A tryptophan sits in a loop of the target, a DUF488 domain-containing protein from Halobacteria, beside a proline and a methionine. This greasy patch forms part of the site facing a 75-residue minibinder. Every structure and binding effect here is a computed prediction, not a measurement.

Target: MTQGTLRDTYVAALQHDLVNLPDQAALVGVVRSLMPWFAPAVDENHPALGPPQTLLEQIKRRAEELEADGLDDAEAHNTAWDDVDFERRYREHLNTDDDAQTAFEALHTRLLEGEDLVLVCYENTETKRCHRTILREELADAL

Starting binder: NPPPSANDSPRMQRLKERFLDASIRFTRAYAAAGGGDDDSEDARNVRRMIAIVRDLWRDDPATLAAFERFLRALQ

The predicted pose of the binder on its target:
């Protein structure tokens, strides 16, 4: 096989050994803010592949309003995701931001050259939507 | 007797070591800067990293004891 595998996970899954990953795979953070407790989970981080700061602020504010209205954390987050049109805006970010395009092309080239990559972010996608799912789709579609 | 705990994969062992090393470096740097108030972002990050180390190394009492001695020496 000439191209590498592309997978994704979240930091808590790595901490609790909940995923089986190729030992040689690069753990690639895709978060805008690299928290000190997140940084040891990844081999590298590409902040430009995280959501833009304004989008993060808007989804957070909307989720807080929804929690005040009685939704639990996951429901508030996922509803806020829809309310702020997160998916379209994140895809637009990937398509228009120069630093995001540079990082995206670097990962794409590494996959084409046979490197195994695992995208890592904060959220457990069994309960909360996360931009890493969109990024994984875009990278897989480009292969 | 319950079955023995599963051994860590090589990747999991490397991750545990990275979290331990990072926690020591970050906590030492935080203490050297004089610390902050208990509500600061740095204080919350220190507590989070300590909690992660305690959880990841829960089955290695010798390492945890050394880590706890390190923490006491900073206070």
């Amino acid at each position: 096989m000439t191209q590498g595998t592309l997978r994704d996970t979240y930091v808590a899954a790595l901490q609790h050994d909940l995923v089986n990953l190729p030992d040689q795979a690069a753990l690639v953070g895709v978060v805008r803010s690299l928290m000190p407790w997140f940084a040891p989970a990844v081999d590298e981080n590409h902040p430009a592949l995280g959501p833009p700061q304004t989008l993060l602020e808007q989804i957070k504010r909307r989720a807080e309003e929804l929690e005040a209205d009685g939704l639990d954390d996951a429901e508030a987050h996922n509803t806020a995701w829809d309310d702020v049109d997160f998916e379209r805006r994140y895809r637009e970010h990937l398509n228009t931001d120069d630093d995001a395009q540079t990082a995206f092309e670097a990962l794409h080239t590494r996959l084409l050259e046979g490197e195994d990559l695992v995208l890592v972010c904060y959220e457990n996608t069994e309960t909360k939507r996360c931009h890493r799912t969109i990024l994984r789709e875009e990278l897989a579609d480009a292969l | 007797n319950p079955p023995p705990s599963a051994n860590d994969s090589p990747r999991m062992q490397r991750l545990k070591e990275r979290f331990l090393d990072a926690s020591i470096r970050f906590t030492r740097a935080y203490a050297a800067a004089g610390g902050g108030d208990d509500d600061s972002e740095d204080a919350r990050n220190v507590r989070r990293m300590i909690a992660i180390v305690r959880d990841l190394w829960r089955d290695d009492p010798a390492t945890l004891a050394a880590f706890e001695r390190f923490l006491r020496a900073l206070q």

Each round mutates the baseline, the best binder so far. Mutated residues are always the binder's, and their contact partners the target's.

## Round 1

P4S and S5W change loop residues with no lasting target contact, while D55N changes an aspartate grazing target H16. Is the binder predicted to become less sticky? No, about equally sticky, so the baseline stays. N55 hydrogen-bonds to target H16 and the Q15 backbone, but losses elsewhere may offset this.

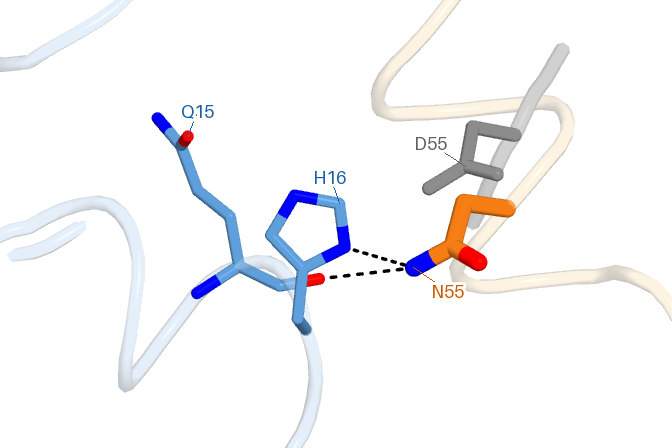
D55N near target Q15 and H16, with the old side chain gray, the new one orange and target residues blue. Throughout, dashed lines are the polar contacts of just the one model drawn; a bond that most other predictions lack is treated as absent in the text.

## Round 2

R18V removes a salt bridge to target D43 and a hydrogen bond to the P40 backbone. F19M alters a ring against target Q15, P40 and A41, and I52H another Q15 contact. Is the predicted effect on affinity positive, negative or null? Strongly negative. No reliable pose emerges, perhaps because valine cannot replace arginine's polar bonds.

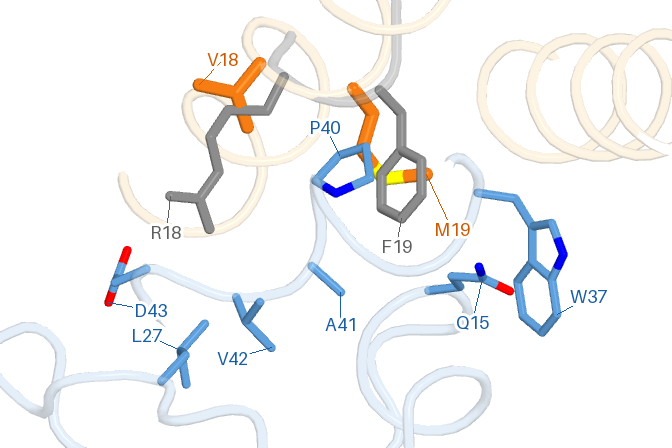
F19M and R18V, overlaid on the baseline pose, near target P40 and D43.

## Round 3

R18P replaces the same arginine, while F26Q, E41R and R48E change residues against target P36, M35 (faintly) and W37, respectively. What do they do to predicted binding? They impair it greatly. The pose is uncertain, but proline both forfeits the salt bridge and tends to disrupt helices.

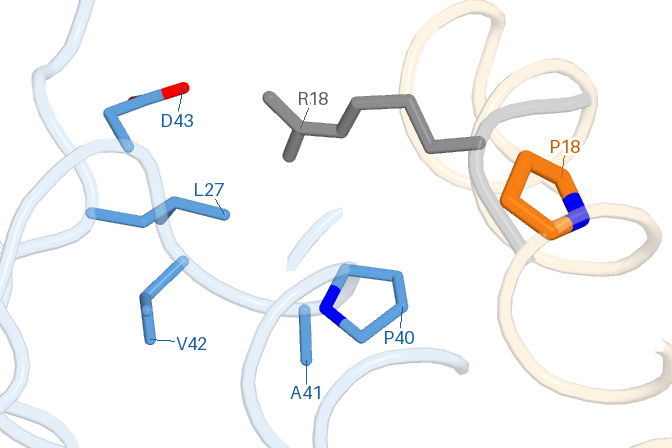
R18P near target P40 and D43.

## Round 4

F26Y adds a hydroxyl to the ring on target P36, E41V removes a charge brushing M35, V46A shrinks a noncontacting residue, and D55N returns beside H16. Does the modelled binder lose stickiness? No, it becomes stickier, and all four mutations enter the baseline.

Y26 still rests on target P36, N55 repeats its hydrogen bonds, and binder N45 gains one to W37. Shedding negative charges may suit this acidic target, though D55N brought no net gain in round 1 and no mutation earns sole credit.

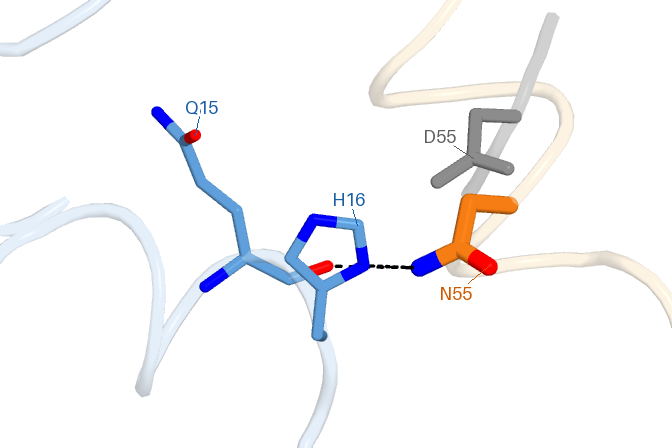
D55N beside target Q15 and H16.

## Round 5

R18V, N45V and N55T replace hydrogen-bonding partners of target P40, W37, and Q15 and H16, respectively. Which way does predicted affinity move? Sharply down, with no convincing pose. These short, branched side chains probably cannot keep the polar links, including the bridge to target D43.

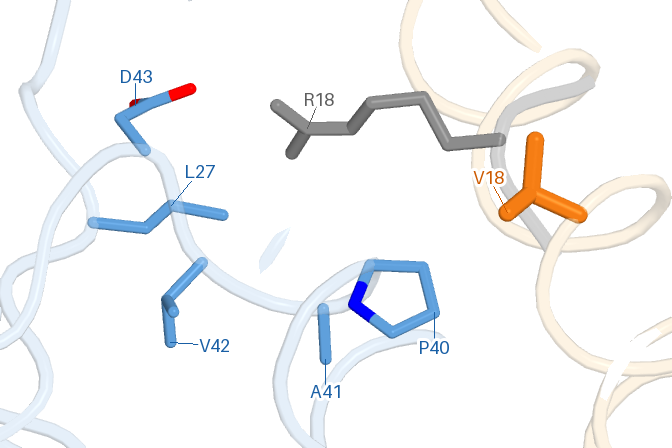
R18V near target P40 and D43.

## Round 6

R14L changes an arginine skimming target D23, and R18N the partner of D43. N45Y alters a contact with target P36 and W37, and I52V trims one with Q15. And predicted binding? Much impaired. Y45 spreads across target M35, P36 and W37, and V52 keeps Q15, but L14 makes no contact and N18 only grazes P40. The added aromatic surface apparently cannot cover the losses.

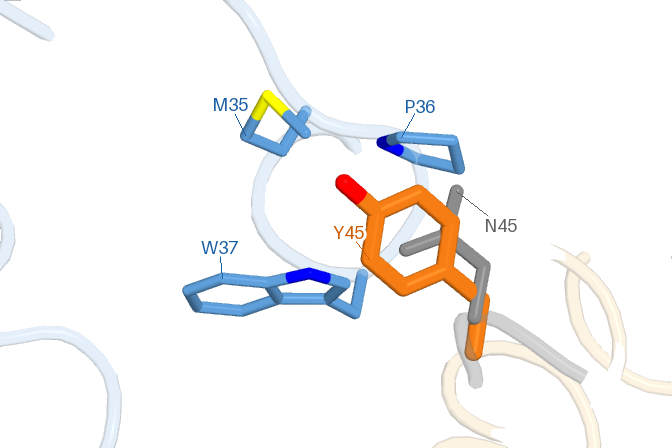
N45Y beside target M35, P36 and W37.

## Round 7

L15I reshapes a leucine against target L27 and A41, A22L enlarges an alanine against P40, and L56Q makes a Q15 contact polar. Should the binder be less sticky? Yes, far less, by prediction. No dependable pose remains, and crowding at target P40 is one possible cause.

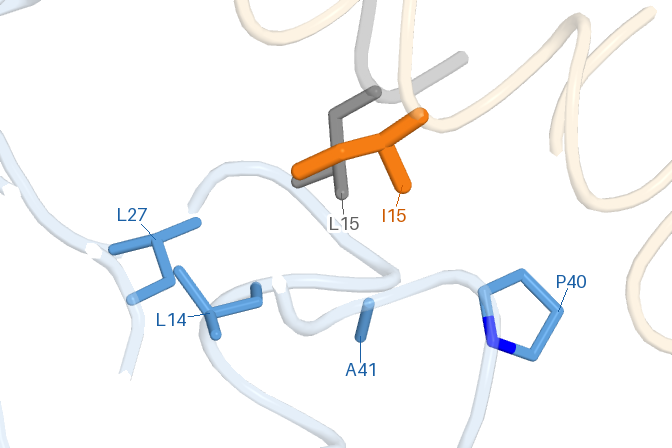
L15I near target L27 and A41.

## Round 8

R18S shortens the partner of target D43, A22V adds bulk at P40, Y26I removes the ring on P36, and L56A pares back a Q15 contact. Is the computed effect positive, negative or null? Heavily negative, with the pose unresolved. Losing the salt bridge along with nonpolar surface may be too much.

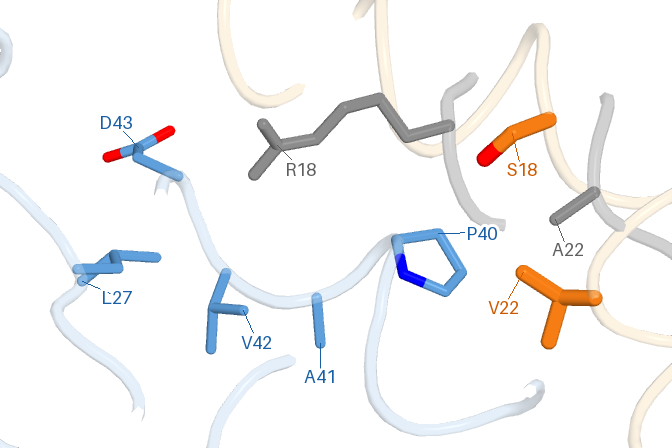
R18S and A22V near target P40 and D43.

## Round 9

R18V again removes the bridge to target D43, F19I replaces the ring on Q15, P40 and A41, and R48Y changes the arginine along W37. What happens to modelled binding? It suffers badly. Without a trustworthy pose the cause is unclear, though the missing R18 is a recurring suspect.

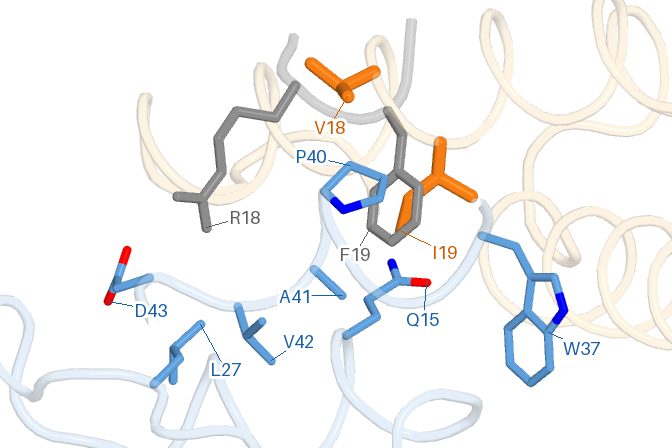
R18V and F19I near target Q15, P40 and D43.

## Round 10

L15Y enlarges the contact with target L27 and A41, F19L shrinks the one with Q15, P40 and A41, and R48E reverses the charge beside W37. Does predicted stickiness fall? Yes, plainly. Y15 reaches target Q15, P40 and A41 but leaves L27, L19 holds only P40, and E48 stays on W37. Binder R18 and N45 lose hydrogen bonds, suggesting a shifted fit.

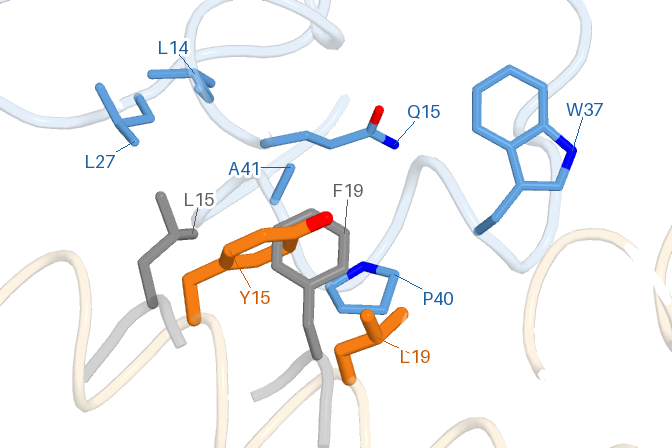
L15Y and F19L near target Q15, P40 and A41.

## Round 11

P4S and S5W revisit the noncontacting loop, and F19S strips away the ring against target Q15, P40 and A41. Is predicted affinity raised, lowered or unchanged? Raised, and all three mutations join the baseline.

S19 only brushes target P40, while binder R18 loses its hydrogen bond to that residue and A22 its contact. The contacts do not explain the gain. The loop mutations gave no net benefit in round 1, which points toward F19S without isolating it.

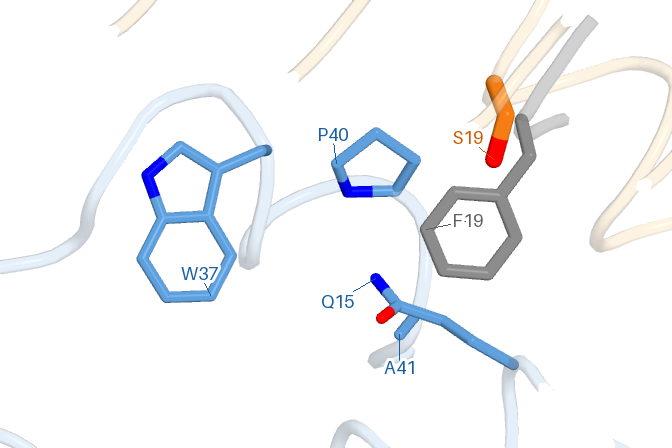
F19S near target Q15, P40 and A41.

## Round 12

R11M replaces an arginine that lies against target L27 and hydrogen-bonds to the backbone of P22, D23 and A25. Y26M and N45F change contacts with target P36, and R48Y one with W37. The effect on predicted binding? Severe impairment, with no credible pose. Methionine is long but cannot donate those hydrogen bonds, a likely contributor.

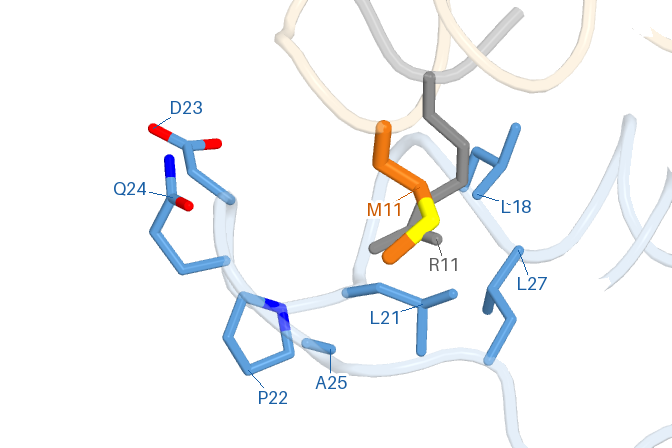
R11M near target P22, D23, A25 and L27.

## Round 13

L15M, Y26W, R48V and I52N alter contacts with target A41, P36, W37 and Q15, respectively. Is the variant expected to be less sticky? Yes, much less. M15 adds target L14 and Q15, and W26 and V48 keep their partners, but N52 only skims Q15 and W37. Thinner nonpolar cover at positions 48 and 52 may outweigh the additions.

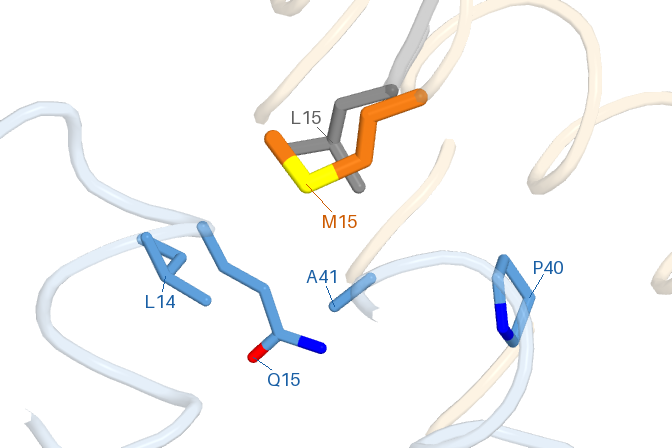
L15M near target L14, Q15 and A41.

## Round 14

R11K keeps the charge facing the backbone around target D23. N45M, M49I and L56Y change residues against target P36, P36 and W37, and Q15, respectively. Is the modelled effect positive, negative or null? Deeply negative, and the pose is in doubt. Lysine lacks arginine's broad, flat array of hydrogen-bond donors, so charge alone may not suffice.

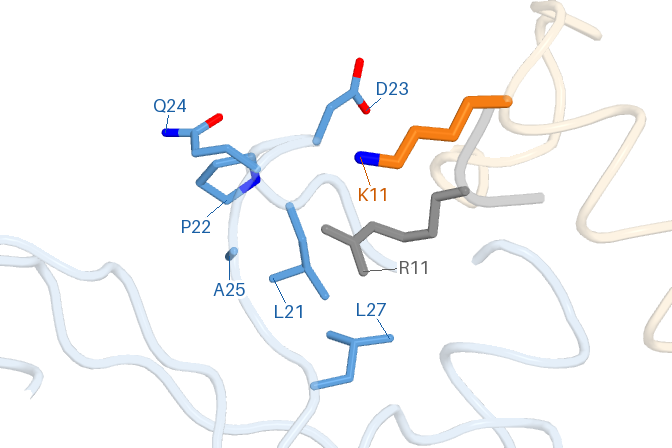
R11K, overlaid on the baseline pose, near target P22, D23 and A25.

## Round 15

R11V removes those backbone bonds, S19Q lengthens the residue brushing target P40, M49K charges the contact with P36 and W37, and I52V trims the one with Q15. How does computed binding respond? It weakens drastically, with no settled pose. Valine cannot bond to the loop, and lysine may suit the greasy patch poorly.

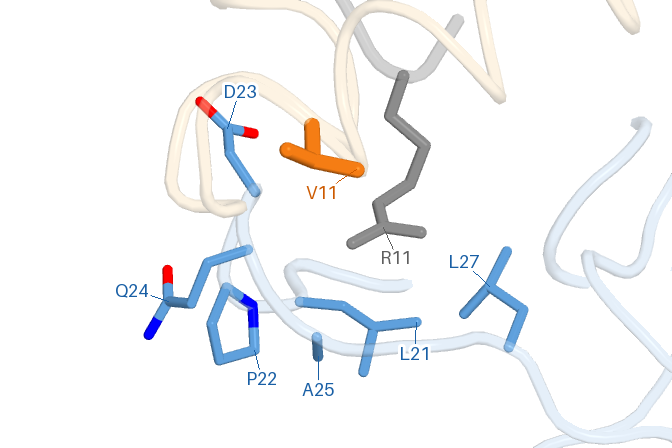
R11V, overlaid on the baseline pose, near target P22, D23 and A25.

## Round 16

P10F enlarges a residue grazing target D23, R18N removes the bridge to D43, and R48K conserves the charge beside W37. Is predicted stickiness lost? Yes, to a large degree. The pose is unreliable, but asparagine is neutral and short, and it failed to reach target D43 in round 6.

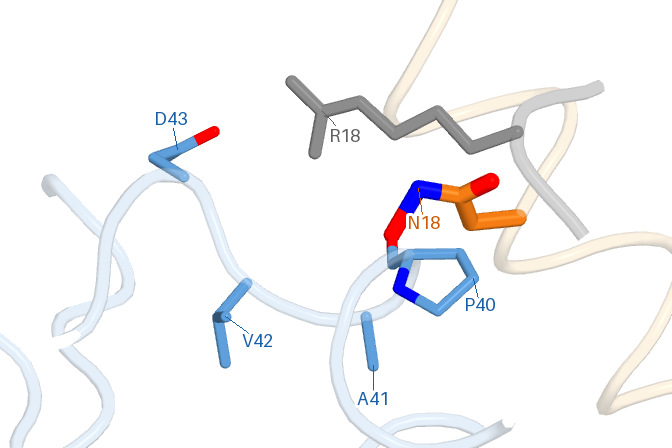
R18N near target P40 and D43.

## Round 17

R11Q changes the backbone-binding arginine, S19P the serine near target P40, Y26K the ring on P36, and I52L a Q15 contact. Which way does expected affinity go? Steeply down, with no clear pose. Glutamine offers fewer donors than arginine, and proline may distort the first helix.

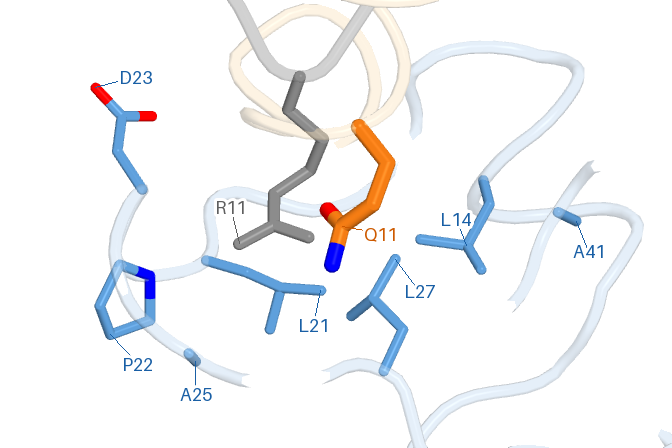
R11Q, overlaid on the baseline pose, near target P22, D23 and A25.

## Round 18

Y26H, N45Q, R48W and M49V replace the residues surrounding target P36 and W37. Briefly, what of predicted binding? It is greatly impaired. No firm pose is found, possibly because the reshaped surface no longer fits around those rings.

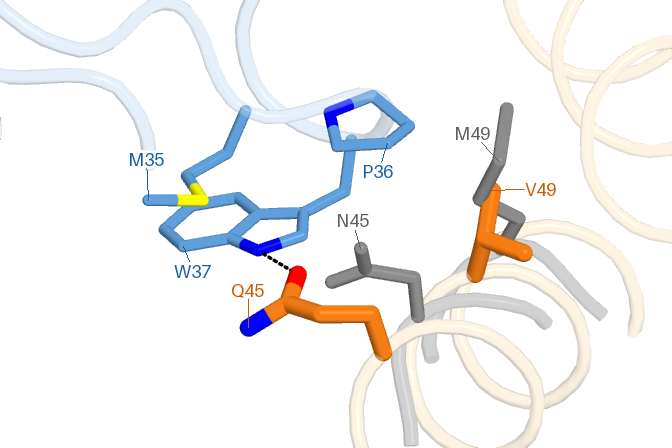
N45Q and M49V near target M35, P36 and W37.

## What the target wants

The best design comes from round 11. It carries P4S, S5W, F19S, F26Y, E41V, V46A and D55N, has a confidently modelled interface, and is predicted to bind better than the start.

Final binder: NPPSWANDSPRMQRLKERSLDASIRYTRAYAAAGGGDDDSVDARNARRMIAIVRNLWRDDPATLAAFERFLRALQ

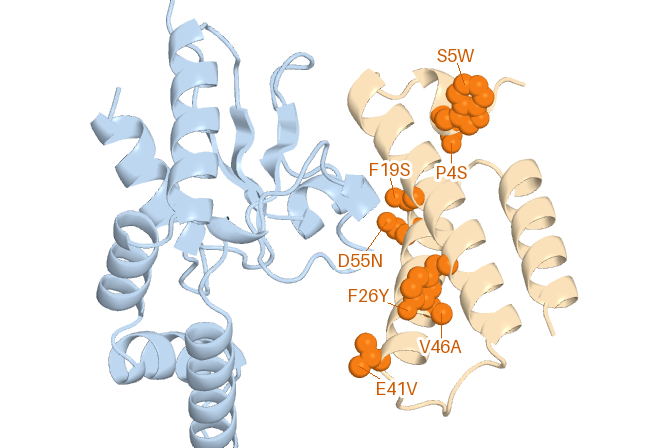
The final complex, with the target pale blue, the binder pale orange and mutated side chains as orange spheres.

The predictions favor arginine at binder position 11, bonding to the backbone of target P22, D23 and A25, and at 18, pairing with D43. Every variant lacking either fares far worse, though always with other mutations present.

They also favor nonpolar cover: binder Y26, N45, M49 and the long side chain of R48 around target P36 and W37, L15 against A41, and I52 and L56 against Q15. Binder M12 rests on target D17. Position 19 can be as small as serine, and N55's hydrogen bonds are not among the final design's main contacts.

The predictions argue against replacing the two anchoring arginines, putting proline into the middle of the first helix, remodelling several contacts around target W37 at once, or assuming that more contact means tighter binding.